# Side-chain changes in a minibinder for a Streptomyces peptidoglycan-binding domain

The starting design is a 91-residue helical minibinder that lays its first two helices against a peptidoglycan-binding domain-containing protein from Streptomyces. Every structure and binding effect described here is computed, not measured.

Target sequence: MRPGDRGPQVAELQNRLREIGRWLYSGPSDGDYTDRVAYSVAYYQSYMGVHGDPTGVYGPNTRKLLEAQTSGRDRDHGRGHGRGHR

Starting design: SKEAAEEKEKLVQAVQRFLPRLLISAIRRVYRKLGGERAERAVARVRKEVPGILDEAVEDVENAKSKKEAAKAVAKKVKEMQKAVENIANN

Structure prediction before any mutation:
Amino acid sequence: MRPGDRGPQVAELQNRLREIGRWLYSGPSDGDYTDRVAYSVAYYQSYMGVHGDPTGVYGPNTRKLLEAQTSGRDRDHGRGHGRGHR
Amino acid sequence: SKEAAEEKEKLVQAVQRFLPRLLISAIRRVYRKLGGERAERAVARVRKEVPGILDEAVEDVENAKSKKEAAKAVAKKVKEMQKAVENIANN
């Protein structure tokens, strides 16, 4: 994925970048691969020493490491959906 | 106000572009200074301990009531980051 891309996979990327830290990405998860997202991807690549993907492009090498590091743990298994206490 | 919210967002984005560079630079210095397995262990500690300090800097900027307050908060957290990295590299 690269600047100009849109969709739910970009929103997932934005969630994972924010899971790494607000210092890396604190923008919206709106599914828009903006220049802001590209900057955060480039910083992540430098931060982790990722090789093989173009700078600022979310390719297979960057995805592999980011998905391993975040593991999709940004779930809210909390009571938000429970609605039993209002 | 809308203008104040837009100014704060620009400030947050500026800080977000600055802080990753400092962390990346600190990691590179650790690799250069220690080398080998010692550097890898120190960098692993940096990746675990230091991002929280920078997240606090972003949060303090978001909560700051003025540019001066935001600048002081960032400077404080950058100093804390530098001390944390130095302690990790020396131990």
């Amino acid at each position: 994925m690269r600047p100009g891309d849109r969709g739910p996979q970009v929103a997932e990327l934005q969630n994972r970048l924010r899971e790494i830290g607000r210092w890396l990405y604190s923008g919206p998860s709106d599914g828009d691969y903006t220049d802001r997202v590209a900057y955060s991807v480039a910083y992540y690549q430098s931060y982790m020493g990722v090789h093989g993907d173009p700078t600022g492009v979310y390719g297979p090498n960057t995805r592999k490491l980011l998905e391993a590091q975040t593991s999709g743990r940004d779930r809210d298994h909390g009571r938000g959906h429970g609605r039993g206490h209002r | 106000s809308k203008e104040a919210a837009e100014e704060k967002e620009k400030l947050v984005q500026a800080v977000q572009r600055f802080l990753p560079r400092l962390l990346i630079s600190a990691i590179r210095r650790v690799y250069r200074k220690l080398g080998g397995e010692r550097a890898e262990r120190a960098v692993a500690r940096v990746r675990k301990e230091v991002p929280g300090i920078l997240d606090e800097a972003v949060e303090d900027v978001e909560n700051a009531k003025s540019k001066k307050e935001a600048a002081k908060a960032v400077a404080k957290k950058v100093k804390e980051m530098q001390k944390a990295v130095e302690n990790i590299a020396n131990n």

The binder's helix 1 runs from the target's Arg36 past Tyr39 and Tyr43 to Tyr47, and also meets a target loop carrying Trp23. Helix 2 lies along Gly21, Arg22 and Trp23 of that loop and reaches the target's Tyr47 and Met48. Each round changes the binder and is compared with the best design so far.

1. Is the predicted effect of Ala71Gly on affinity enhancing, neutral or detrimental? Neutral. This helix 3 position makes no steady target contact with either residue, so the lost methyl group plays no direct part at the interface. The starting design stays in place.

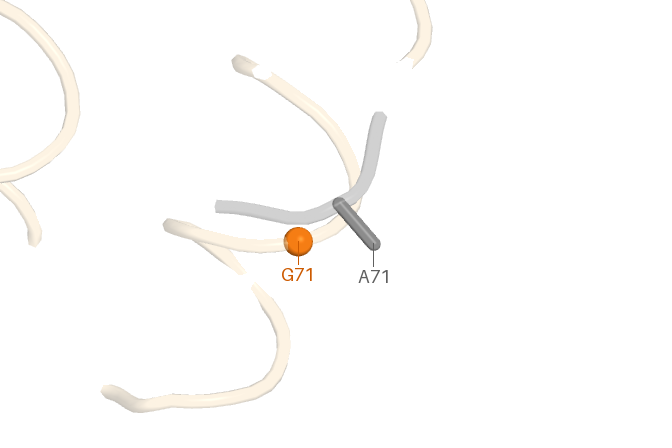
Ala71Gly, with no target residue near enough to draw; close-ups show the old side chain in gray, the new one in orange and target residues in blue. Here and below, any dashes link polar atoms that lie close in one sampled model; the discussion ignores those that don't recur across predictions.

2. Does Val50Ala improve predicted binding? Yes, and it is carried forward. Neither residue at this helix 2 position has a steady hold on the target. Elsewhere, the binder's Gln16 gives up backbone hydrogen bonds to the target's Leu24 and Ser26, stops packing against Leu24, and bonds to the backbone of Arg22. Alanine is smaller and suits helices better than valine, so it may help indirectly by letting the helices settle differently.

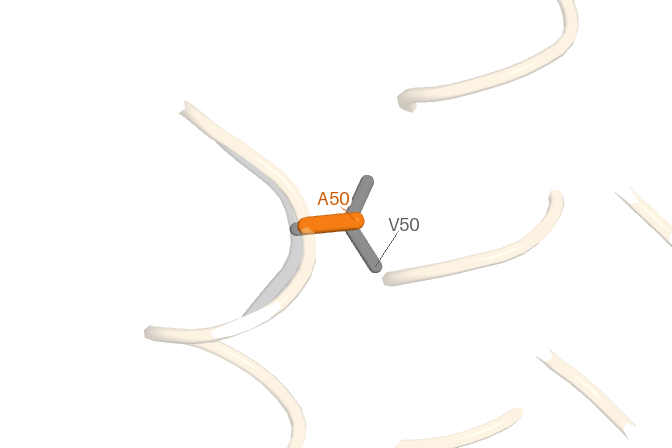
Val50Ala, with no target residue close enough to be shown.

3. Does the Glu56Gln variant hold the target more tightly? Seemingly not; its modelled grip stays similar. The change removes a negative charge from helix 2, but neither side chain steadily engages the target, which probably explains the indifference. Glu56 stays.

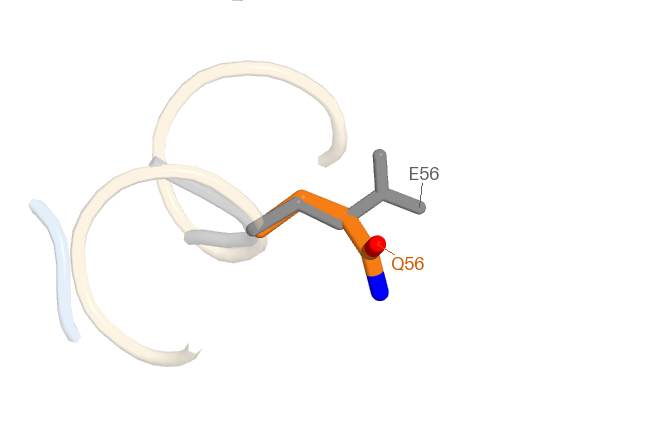
Glu56Gln, with no target residue within drawing range.

4. Would Leu23Gln be worth keeping? No, predicted binding declines sharply, and it is dropped. The binder's Leu23, on helix 1, packs against the target's Trp23 and Tyr47. With glutamine, no reliable bound arrangement emerges, so the new contacts are unknown. A likely cause is that a polar amide is a poor replacement for a hydrocarbon side chain beside these aromatic rings.

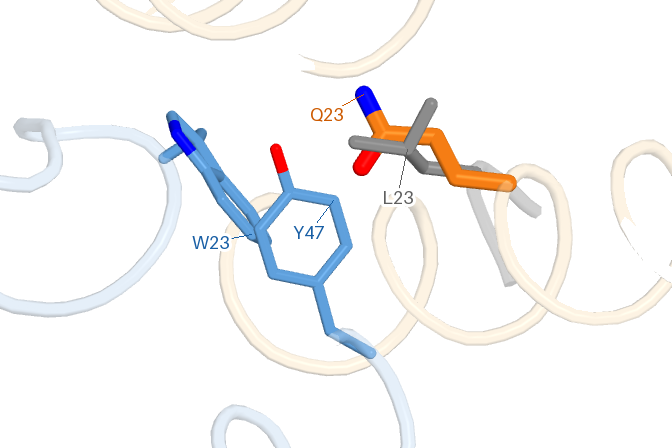
Leu23Gln, laid onto the earlier design's pose, with the target's Trp23 and Tyr47.

5. True or false: Ile24Val is predicted to weaken binding. True, so Ile24 stays. On helix 1, isoleucine rests against the target's Tyr43, Ser46 and Tyr47. Valine, one carbon shorter, keeps Ser46 and Tyr47 but no longer reaches Tyr43. The binder's Arg17 also loses its backbone hydrogen bond to Tyr43, and Gln16 shifts back toward the target's Leu24. The extra carbon appears to fill useful space.

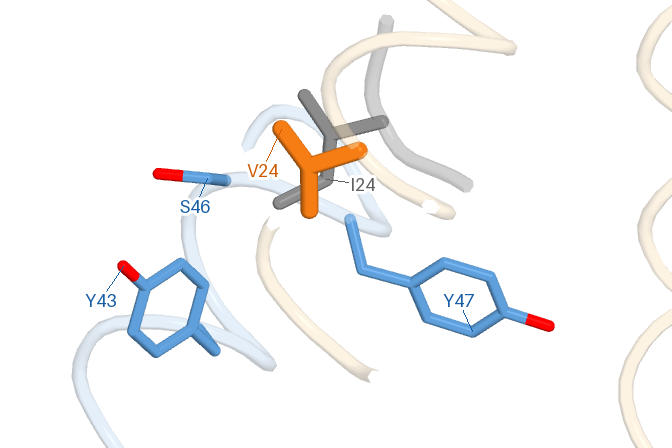
Ile24Val beside the target's Tyr43, Ser46 and Tyr47.

6. Would Ala14Arg + Tyr31Arg be preferred over the best design so far? Yes, it is predicted to bind better, and both changes are carried forward. Neither helix 1 position makes steady target contact before or after, so the contacts do not explain the gain. The arginines add positive charge and could affect the binder's own stability, but neither can be credited separately.

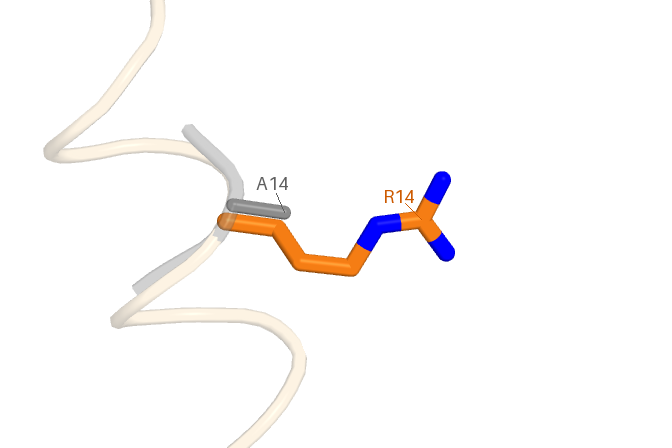
Ala14Arg, with no target residue near enough to appear.

7. Does Glu62Val enhance, preserve or harm predicted affinity? It harms it, and Glu62 stays. In the best design so far, this helix 2 glutamate only grazes the target's Arg22 and Ser26, although it forms a salt bridge with Arg22 in the starting design. Valine makes no steady contact, and the binder's Gln16 again leaves the Arg22 backbone. A negative charge near that arginine may help even without close contact.

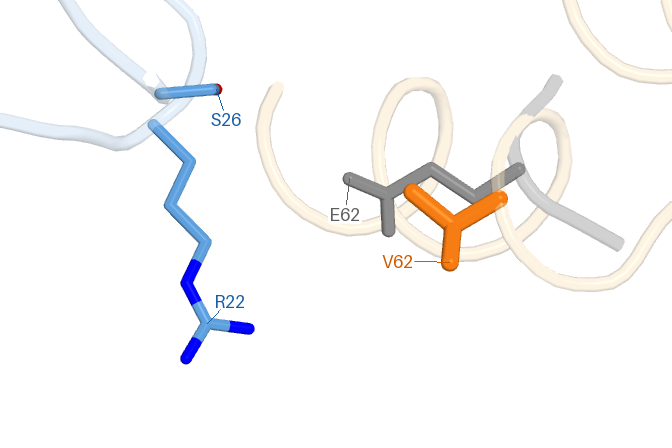
Glu62Val with the target's Arg22 and Ser26.

8. Is Pro20Ala an improvement in modelled binding? Yes, and it joins the design. Both residues pack against the target's Trp23 and Tyr43 from the middle of helix 1. Nearby, the binder's Gln16 gains packing against Trp23 while losing a hydrogen bond to Arg36, and Arg17 trades its backbone hydrogen bond to Tyr43 for packing against it. Proline lacks the backbone NH that a regular helix uses, so alanine plausibly relieves strain while remaining small and nonpolar.

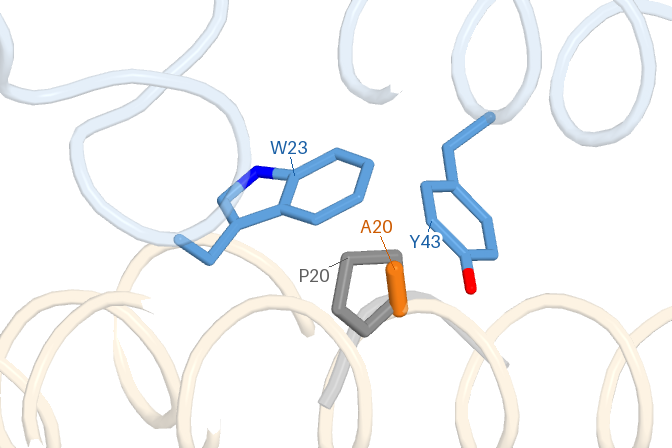
Pro20Ala with the target's Trp23 and Tyr43.

9. Does Ile24Trp + Glu59Asp tighten the hold on the target? Seemingly not; the predicted grip loosens, and neither change is kept. Tryptophan touches only the target's Ser46, giving up isoleucine's contacts with Tyr43 and Tyr47. On helix 2, Asp59 forms a salt bridge with the target's Arg22, where Glu59 simply packs against it. Together with the valine result, this suggests that position 24 needs a particular shape, though the paired changes cannot be separated.

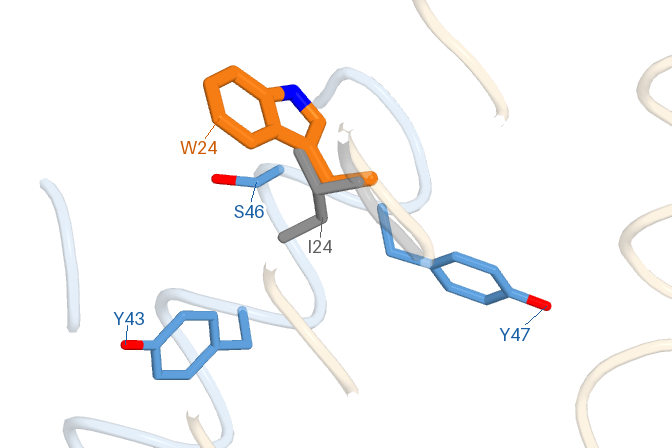
Ile24Trp beside the target's Tyr43, Ser46 and Tyr47.

10. If Leu23Asn were adopted, would it help? No, computed binding declines, so leucine stays. Asparagine still lies against the target's Trp23 and Tyr47, while the binder's Gln16 moves from the target's Arg22 toward Leu24 and Tyr25. Touching the same rings is apparently not enough, since both amides tried here fare worse than nonpolar leucine. The contacts do not reveal why glutamine costs more.

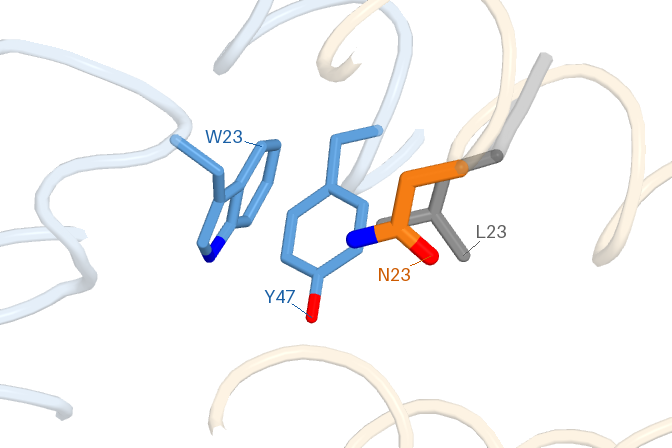
Leu23Asn with the target's Trp23 and Tyr47.

11. True or false: Arg17Leu + Arg21Gly makes a weaker binder in the prediction. True, and both arginines stay. On helix 1, Arg17 packs against the target's Tyr39 and Tyr43, whereas leucine reaches only Tyr43. Arg21 packs against Tyr43 and hydrogen-bonds to it, whereas glycine hardly meets it. Reduced coverage of the tyrosines could explain the loss, as could glycine's tendency to loosen a helix. Each change's share is unknown.

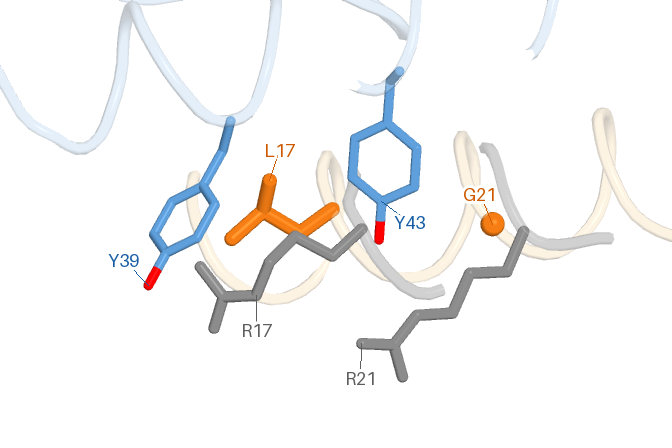
Arg17Leu + Arg21Gly with the target's Tyr39 and Tyr43.

12. Would Gln13Gly be preferred for engaging the target? No, the best design so far is expected to bind better and is retained. Gln13, on helix 1, rests against the target's Arg36, and glycine leaves only a glancing contact. The binder's Gln16 and Glu59 also lose contacts with the target's Arg22. Removing the side chain probably costs both packing and helix rigidity.

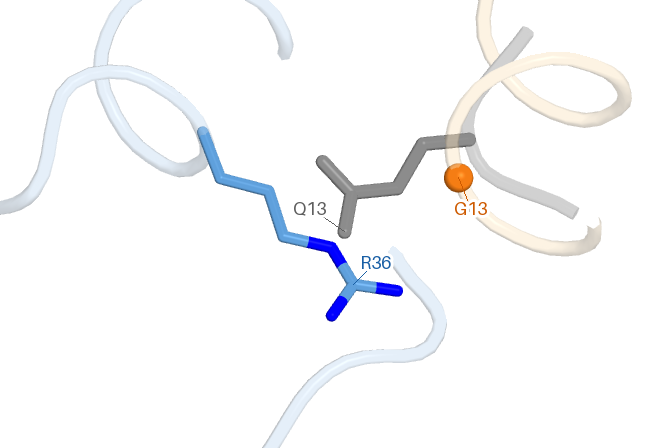
Gln13Gly next to the target's Arg36.

13. Is Arg47Phe + Asp55Leu enhancing, neutral or detrimental for predicted affinity? Strongly detrimental, and it is discarded. On helix 2, the binder's Arg47 hydrogen-bonds to the backbone of the target's Tyr47 and packs against Tyr47 and Met48. Asp55 packs against the target's Gly21 and Arg22 and hydrogen-bonds to the backbone of Arg22 and Trp23. The variant has no dependable modelled placement. Neither new side chain can make those hydrogen bonds, a plausible cause, but this round cannot apportion the loss.

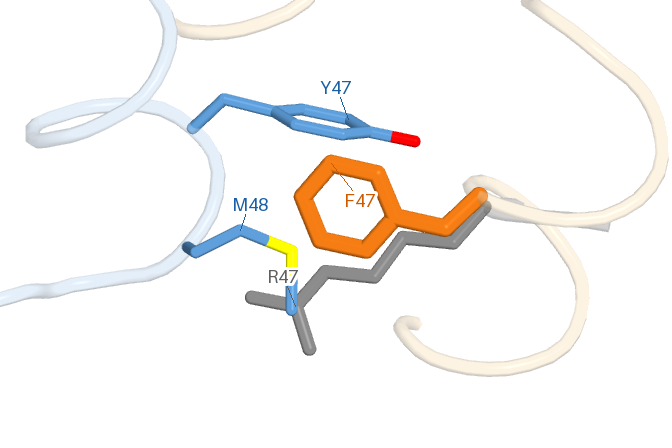
Arg47Phe, laid onto the earlier design's pose, with the target's Tyr47 and Met48.

14. Does Glu9Asp + Arg21Gln represent an improvement? No; predicted binding is neither better nor worse, and the pair is not adopted. On helix 1, Asp9 preserves the salt bridge to the target's Arg36, and Gln21 preserves both the packing and the hydrogen bond with Tyr43. These positions seem to tolerate replacements that do the same job.

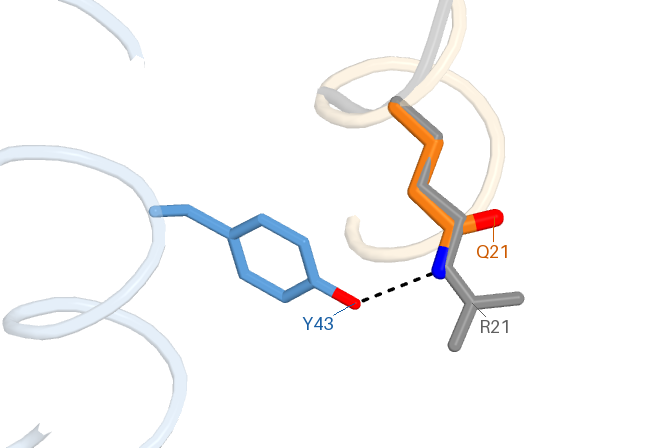
Arg21Gln beside the target's Tyr43.

15. Does the Asp55Thr + Glu59Tyr variant cling more tightly? Seemingly not; its modelled hold slackens, so both acids stay. Thr55 keeps the packing and backbone hydrogen bond with the target's Arg22 but loses Gly21 and the bond to Trp23. Tyr59 packs against Arg22, as glutamate does. The missing loop contacts and the loss of negative charge near Arg22 may both contribute, and neither change is tested alone.

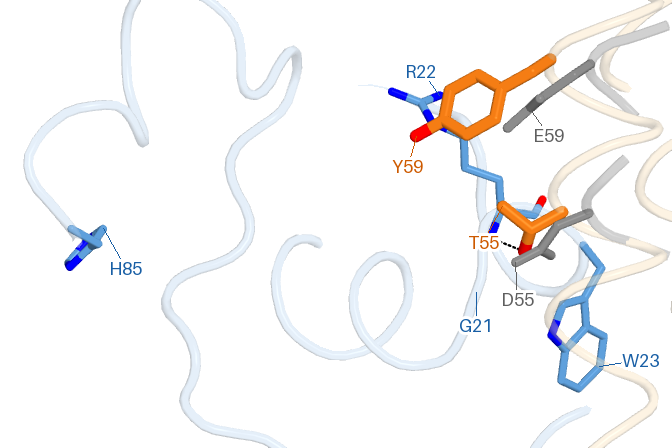
Asp55Thr + Glu59Tyr with the target's Gly21, Arg22, Trp23 and His85.

16. Would Arg47Leu be worth keeping? No, predicted binding falls steeply, and arginine stays. Leucine still packs against the target's Tyr47 but loses the backbone hydrogen bond and the contact with Met48. Elsewhere, the binder's Val58 gains contact with the target's Trp23, and Arg17 loses Tyr39. This single change suggests that arginine's reach and hydrogen-bonding tip matter greatly, which also fits the phenylalanine variant.

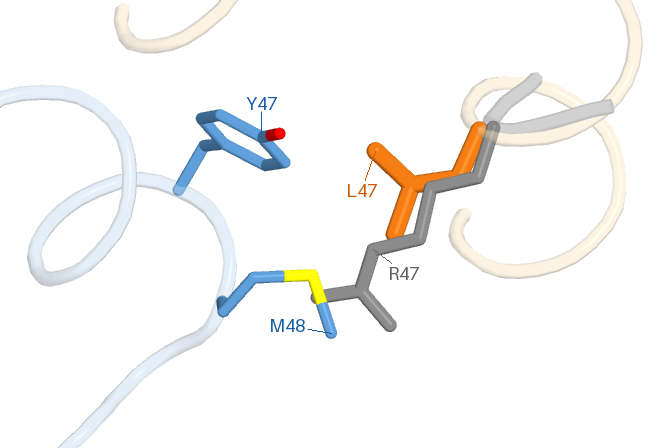
Arg47Leu with the target's Tyr47 and Met48.

The best design overall comes from round 8 and carries Ala14Arg + Pro20Ala + Tyr31Arg + Val50Ala. It is predicted to bind far better than the starting design, with a confidently modelled interface.

Final design: SKEAAEEKEKLVQRVQRFLARLLISAIRRVRRKLGGERAERAVARVRKEAPGILDEAVEDVENAKSKKEAAKAVAKKVKEMQKAVENIANN

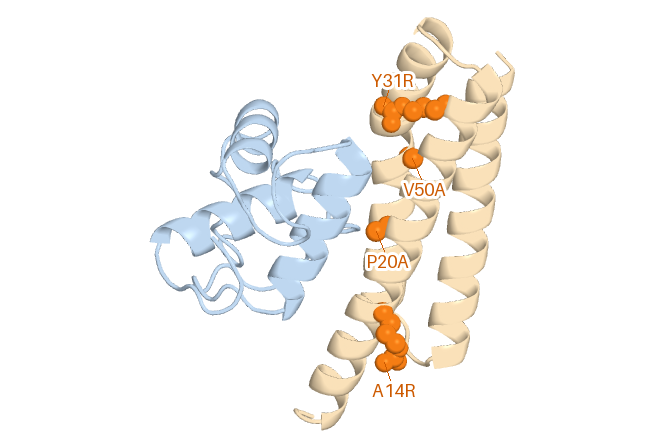
The final complex, with the target in pale blue, the binder in pale orange and side chains that differ from the start as orange spheres.

For this target, the predictions favor a nonpolar patch against its Trp23, Tyr43 and Tyr47, supplied by alanine at binder position 20, leucine at 23 and isoleucine at 24. Around that patch, they favor the binder's Arg47 bonding to the target's Tyr47 backbone and Gln13 resting against the target's Arg36. With less certainty, because they come from paired changes, they support long polar side chains at binder positions 17 and 21 for the tyrosines, and an acid at 9 facing Arg36. The target's Arg22 loop appears best served by the binder's Asp55 bonding to its backbone, with acids at 59 and 62 nearby. Off the interface, alanine at 50 and the arginine pair at 14 and 31 are favored.

The predictions argue against proline at binder position 20, amides at 23, valine and probably tryptophan at 24, glycine at 13, and hydrophobic replacements for Arg47 or Glu62.